Minibinder design against an archaeal iron-molybdenum cofactor biosynthesis protein

The target is a dinitrogenase iron-molybdenum cofactor biosynthesis protein from Euryarchaeota, or possibly one domain of it. The site is a helical surface with adjoining loops, which an 87-residue minibinder meets with its third and fourth helices. All structures here are computer models, and every statement about binding comes from prediction, with nothing measured.

Target sequence: MKICIPAKGPDSGDLVDERFGRAPYYLIHDTETGETRSYKNPAAEAMGGVGPRAAQFLLDHDVNILVAARVGGNALEALKAGGITILLSEETGGTVREAITAASGGRLREQ

Starting binder: DSDDVEQIERFLENLKESDGSSEEIIDEAKRIAKRVKNPRLRSFLRFIIAFIEDNSGKGNGGKFDRREIRFLRRLFRRIARRMKKDQ

Structure prediction before any mutation:
């Protein structure tokens, strides 16, 4: 199972970025291997289409769970179509590592 | 549902050849969304409607360029494959 955390920096100790589509980094944690991989978000500074492009990125990396602030609009519909579960980040405690632990432990509210 | 997938595949294929306005394409997407049984595929159609609405002001008579159609078809194929895996 793969969990994506939008982040302000490339490391698990960096803060979660609640702005799903415009976060500078996505960290993807694989719960089966324990590996966390960091990706620079190519759409962070795009003028438009950010939500759909971010959703496509998550699907391309086989993401199952997104930890983020509440998502709306066409991004939400693309994520629903992809079967991606959205867990609300406002209960995470700030860092990517903490968000991964909270999501894995079932402590986050589903959108 | 393979019937739902086929309906959406035909819809996407027709976009490549369509002379229709954005409004006509949106109306067809809405009609298909009402008939589609799978909720994830219905969400994909809602996404398409919103995507078309975002593009309606681009001055191409409501028609998609090839890059946009390729994007939508690629996204659809990813969703369809994932639905099979989730079964």
């Amino acid at each position: 199972m793969k969990i994506c955390i939008p982040a302000k920096g490339p490391d698990s100790g960096d803060l979660v970025d609640e702005r799903f589509g415009r976060a500078p980094y996505y960290l993807i944690h694989d719960t089966e291997t324990g590996e966390t991989r960091s990706y620079k978000n190519p759409a962070a500074e795009a003028m438009g289409g950010v939500g759909p492009r971010a959703a496509q990125f998550l699907l391309d990396h086989d993401v199952n769970i997104l930890v983020a602030a509440r998502v709306g609009g066409n991004a939400l519909e693309a994520l629903k179509a992809g079967g991606i579960t959205i867990l609300l980040s406002e209960e995470t405690g700030g860092t990517v590592r903490e968000a991964i632990t909270a999501a894995s432990g079932g402590r986050l509210r589903e959108q | 549902d393979s019937d739902d997938v086929e309906q959406i595949e035909r819809f996407l294929e027709n976009l490549k050849e369509s002379d229709g306005s954005s409004e006509e394409i949106i109306d067809e997407a809405k009609r298909i969304a009402k008939r589609v049984k799978n909720p994830r595929l219905r969400s994909f159609l809602r996404f398409i409607i919103a995507f078309i609405e975002d593009n309606s002001g681009k001055g191409n008579g409501g028609k998609f360029d090839r890059r946009e159609i390729r994007f939508l078809r690629r996204l659809f194929r990813r969703i369809a494959r994932r639905m099979k895996k989730d079964q």

Binder helix 3 lies mainly along the target stretch from Asn74 to Gly83, and helix 4 mainly along Pro52 to Val63. Each variant is built on the best design so far, called the template, and compared with it. Edited residues always belong to the binder.

The first variant combines Phe44→Trp, Ala50→Asp and Arg82→Pro. Phe44 grazes target Ala81, Ala50 rests on Asn74, and Arg82 hydrogen-bonds to the target backbone at Val63 and Gly82. The variant ranks far lower, with no reliable complex. Proline cannot make those bonds and may distort helix 4, though the other edits could share the blame.

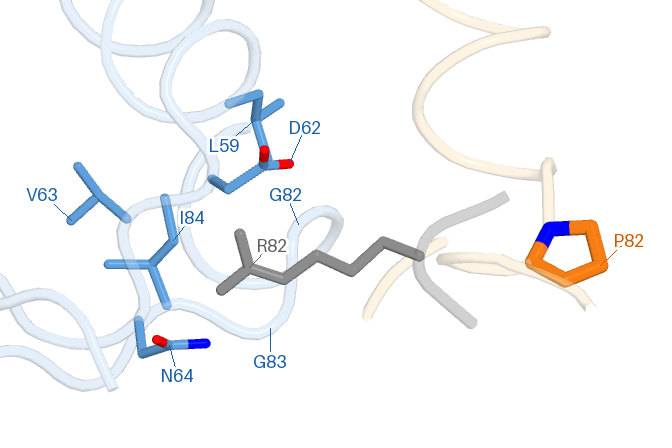
Arg82→Pro laid onto the template's pose near target Val63 and Gly82, with the old side chain gray, the new one orange and target residues blue. Only one of the repeated predictions is pictured each time, with dashes for its possible hydrogen bonds; a bond that most other predictions lack is treated as absent in the text.

Phe47→Leu changes a helix 3 residue that sits against target Pro52, Asn74, Glu77 and Ala78. Predicted affinity increases, and this variant becomes the template. Leucine keeps these contacts except Glu77, against which binder Ser43 now packs. Binder Glu68 gains a salt bridge to target Arg53, while Ala50 and Asp54 loosen from Asn74 and Arg74 loses its bridge to Asp60. A smaller hydrophobic side chain may let the helices settle more comfortably.

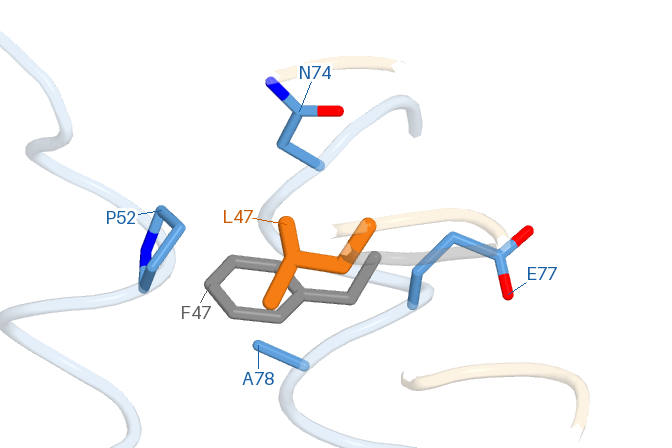
Phe47→Leu with target Pro52, Asn74, Glu77 and Ala78.

Arg46→Lys, Phe71→Tyr and Leu75→Met come together. In the template, Arg46 forms a salt bridge with target Glu77, Phe71 covers Pro52, Arg53 and Gln56, and Leu75 leans on Gln56. Computed binding goes down. Tyr71 adds hydrogen bonds to the target backbone at Pro52 and Arg53, and Met75 stays on Gln56, but Lys46 hardly reaches Glu77. Losing that bridge may outweigh the gains, although no edit is isolated.

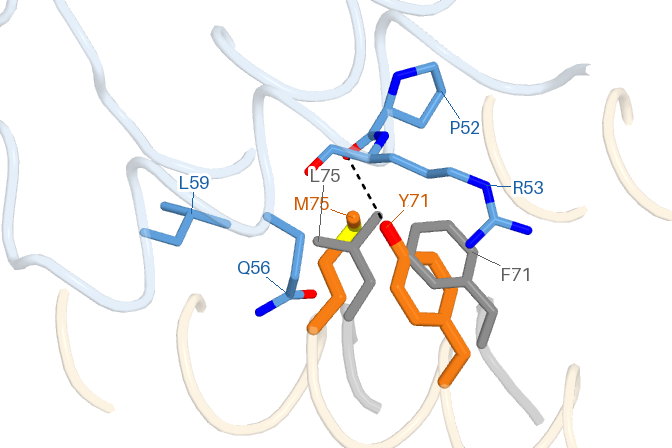
Phe71→Tyr and Leu75→Met with target Pro52, Arg53, Gln56 and Leu59.

Leu75→Tyr puts an aromatic ring where leucine meets target Gln56. Predicted affinity is much lower, and the binder has no dependable placement. The rigid ring probably fits poorly in the space leucine fills.

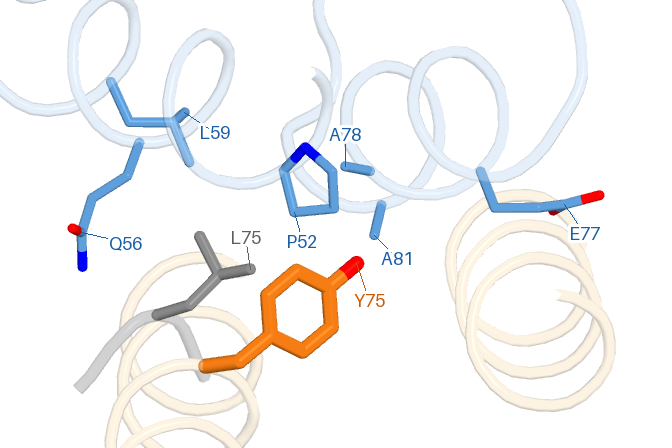
Leu75→Tyr laid onto the template's pose near target Pro52, Gln56 and Leu59.

Ser43→Asp replaces a serine that hydrogen-bonds to target Glu77 and nestles against it and Ala81. The edit is predicted to impair binding severely. Aspartate touches Lys80 and Ala81 but brings a negative charge close to Glu77, and binder Arg46 stops packing there. Trading a hydrogen-bond donor for a repelling charge is the likely cost.

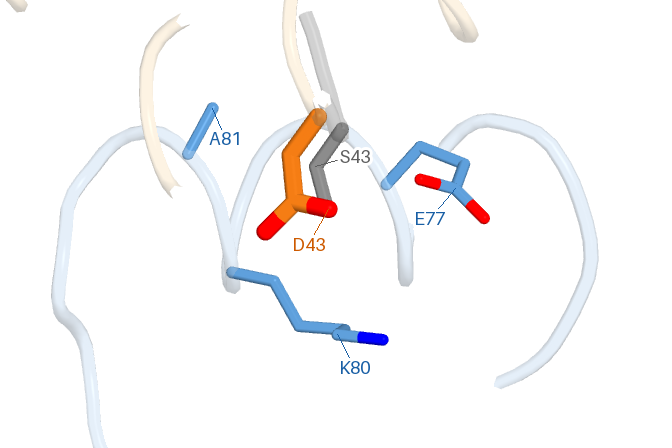
Ser43→Asp with target Glu77, Lys80 and Ala81.

Ile79→Phe enlarges the helix 4 residue resting on target Ala81. This variant ranks far lower and yields no trustworthy complex. Alanine lets a partner come close to the target backbone, so there may be little room for a ring.

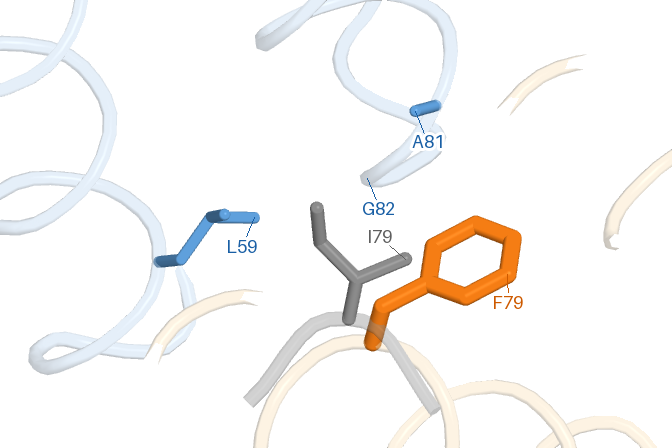
Ile79→Phe with target Leu59, Ala81 and Gly82.

Ile79→Met offers the same Ala81 contact a flexible, unbranched chain. Computed binding drops sharply, again without a credible pose. Since methionine is also hydrophobic, the position seems to need a compact, branched shape.

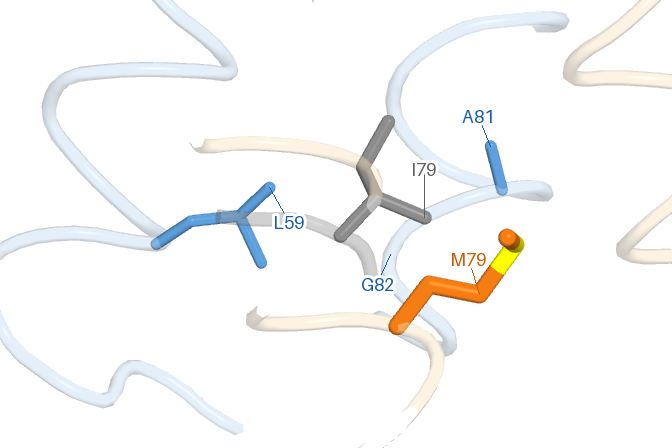
Ile79→Met with target Leu59, Ala81 and Gly82.

Arg40→Glu, Phe44→Tyr and Leu47→Gln all fall on helix 3. Arg40 hydrogen-bonds to the target backbone at Ala81 and Gly82, Phe44 brushes Ala81, and Leu47 contacts Pro52, Asn74 and Ala78. Predicted affinity decreases greatly, leaving the docking uncertain. Glutamate cannot donate hydrogen bonds to the carbonyls at the end of the target helix, and glutamine makes a hydrophobic contact polar. Either could be responsible, as could the tyrosine.

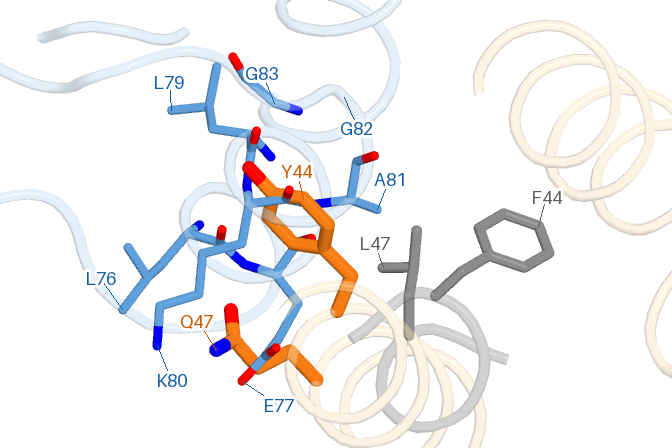
Leu47→Gln and Phe44→Tyr laid onto the template's pose near target Glu77, Lys80 and Ala81.

Another variant joins Arg46→Asn, Phe71→Asp and Leu75→Gln, altering the salt bridge to target Glu77 and the packing around Pro52, Arg53 and Gln56. It ranks far below the template, and no convincing complex forms in the model. Asparagine is short and uncharged, and the helix 4 edits remove nonpolar surface, so both helices may lose their hold.

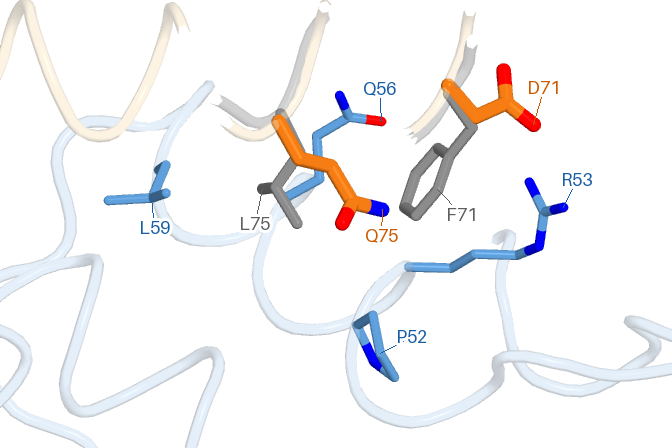
Leu75→Gln and Phe71→Asp laid onto the template's pose near target Pro52, Arg53 and Gln56.

Ser43→Lys places a positive charge at the serine that hydrogen-bonds to target Glu77. Predicted affinity is far lower, with no settled pose. Opposite charge is evidently not enough in the model. Lysine may be too long for this gap, and target Lys80 is also nearby.

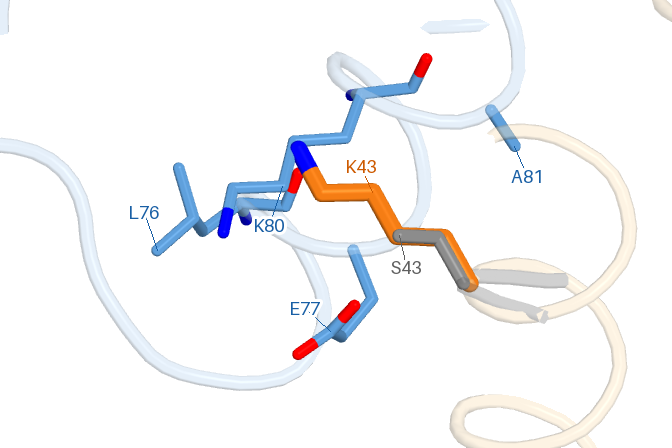
Ser43→Lys laid onto the template's pose near target Glu77, Lys80 and Ala81.

Ser43→Glu tries a long acidic side chain at the same contact with target Glu77 and Ala81. Computed binding goes down steeply. Glutamate still touches Ala81 but sits close to the like-charged Glu77, and binder Arg46 loses both its packing and its salt bridge there. With the aspartate and lysine results, this suggests a need for something small and neutral.

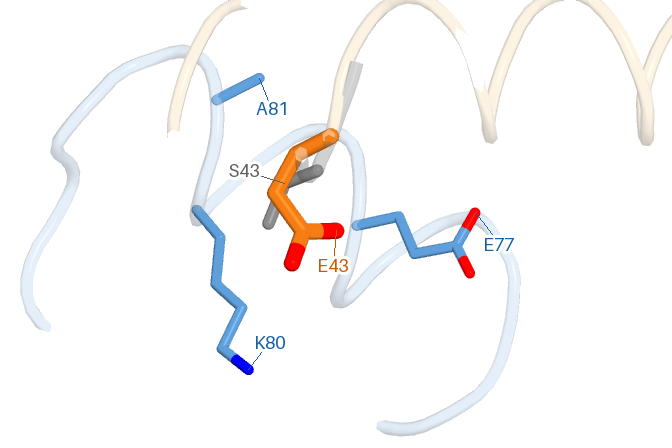
Ser43→Glu with target Glu77, Lys80 and Ala81.

Phe44→Leu, Arg46→His and Glu68→Gln affect a glancing contact with target Ala81 and the salt bridges to Glu77 and Arg53. The combination is predicted to impair binding greatly and gives no reliable arrangement. Glutamine is neutral and histidine mostly so, making the loss of charge pairing a plausible but unproven cause.

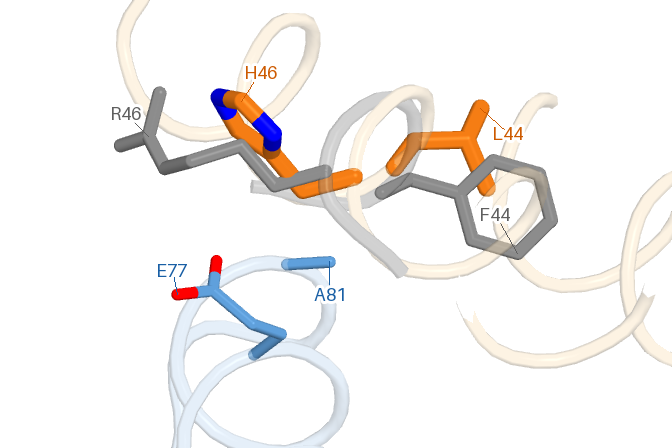
Arg46→His and Phe44→Leu with target Glu77 and Ala81.

Phe44→Leu returns alongside Ala50→Met and Arg82→Leu. Phe44 and Ala50 only skim target Ala81 and Asn74, whereas Arg82 lies on Leu59 and hydrogen-bonds to the Val63 backbone. Predicted affinity falls a long way, and the binder's position is unresolved. Leucine cannot keep that hydrogen bond and methionine may crowd Asn74, but the effects cannot be separated.

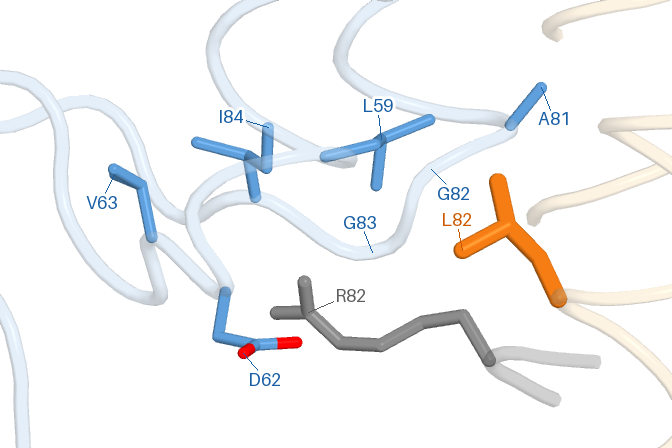
Arg82→Leu laid onto the template's pose near target Leu59, Asp62 and Val63.

Leu75→Asp introduces a short, charged residue at the contact with target Gln56. The variant ranks much lower and lacks a dependable pose. Burying a carboxylate is probably costly here, and with the tyrosine result this points to a medium-sized aliphatic residue.

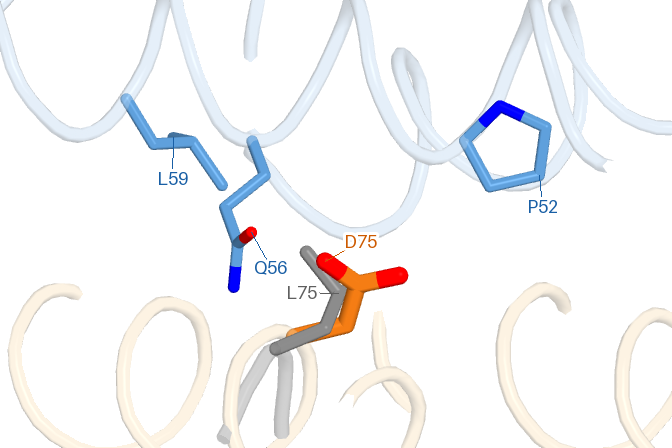
Leu75→Asp laid onto the template's pose near target Pro52, Gln56 and Leu59.

Ser43→Trp, Arg46→His and Ile79→Val are tested together. Ser43 and Arg46 both engage target Glu77, and Ile79 rests on Ala81. Computed binding is far weaker, with no credible docking. Tryptophan probably overfills the serine's place and histidine is unlikely to keep the salt bridge, so little can be concluded about valine.

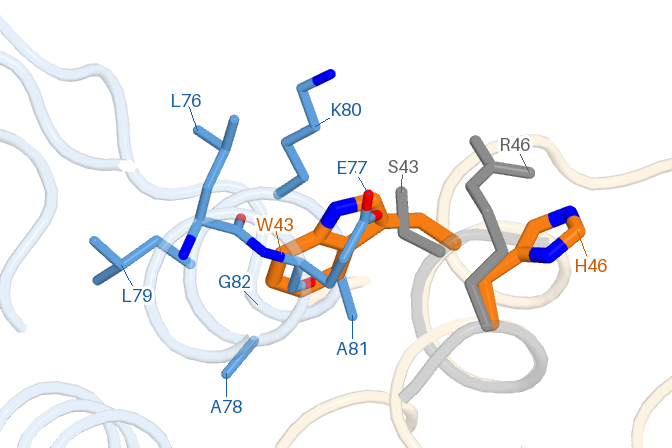
Ser43→Trp and Arg46→His laid onto the template's pose near target Glu77, Lys80 and Ala81.

Phe71→Gly removes the side chain covering target Pro52, Arg53 and Gln56. Predicted affinity decreases sharply, and the model offers no reliable complex. The ring's contacts are necessarily gone, but glycine also tends to destabilize helices, so the damage may lie in helix 4 itself.

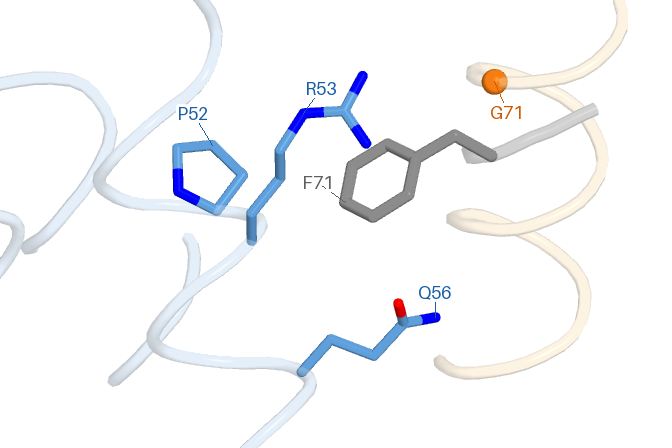
Phe71→Gly laid onto the template's pose near target Pro52, Arg53 and Gln56.

Phe71→Ala, Arg78→Thr and Ile79→Val shrink side chains along helix 4. Phe71 covers target Pro52, Arg53 and Gln56, Arg78 lies on Leu59 and pairs with Asp60, and Ile79 meets Ala81. Predicted affinity is higher, and the variant becomes the template. Ala71 only grazes Gln56, Thr78 hydrogen-bonds to Gln56 while staying on Leu59, and Val79 keeps Ala81. Binder Arg74 now bonds to Gln56 and regains Asp60, and Phe44 packs against Ala81. Leu47 leaves Pro52, and Glu68 loses Arg53. Smaller side chains may let the helix seat more closely, though no single edit can take the credit. The ring at 71 is dispensable in this setting, which suggests that glycine's problem is its flexibility.

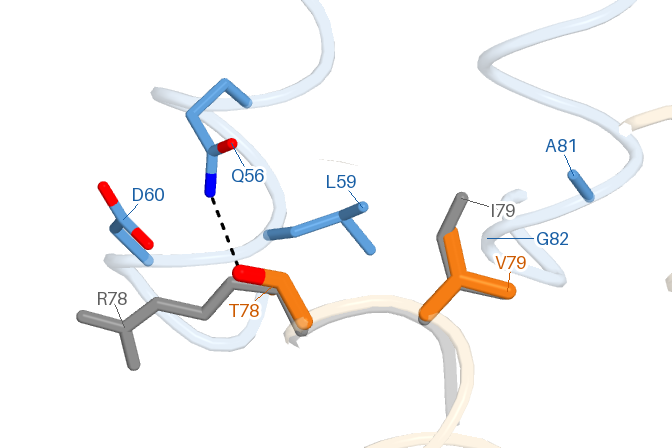
Arg78→Thr and Ile79→Val with target Gln56, Leu59, Asp60 and Ala81.

The best design overall carries Phe47→Leu, Phe71→Ala, Arg78→Thr and Ile79→Val. It ranks far higher than the starting binder, and its interface is predicted with confidence.

Final binder: DSDDVEQIERFLENLKESDGSSEEIIDEAKRIAKRVKNPRLRSFLRLIIAFIEDNSGKGNGGKFDRREIRALRRLFRTVARRMKKDQ

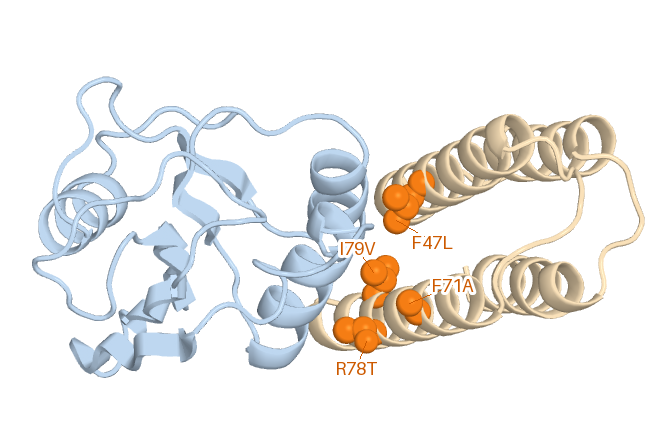
The whole final complex, with the target pale blue, the binder pale orange and side chains that differ from the start as orange spheres.

For this target, the predictions favor compact side chains in the middle of the interface. Target Ala78 and Ala81 are met by Leu47, Phe44 and a short, branched residue at 79. Target Gln56 and Leu59 suit leucine at 75 and threonine at 78, with helix-friendly alanine sufficient at 71 in that combination. Target Glu77 is best served by a small, neutral hydrogen-bond donor at 43, with arginine beside it at 46.

Long basic residues belong around the edge. Binder Arg74 and Lys85 pair with target Asp60 and Asp62, while Arg40 and Arg82 hydrogen-bond to the target backbone, although none of these is tested by a single edit. The predictions argue against charge or bulk at 43, tyrosine or aspartate at 75, phenylalanine or methionine at 79, and glycine at 71. More tentatively, they discourage replacing the arginines at 40, 46 and 82.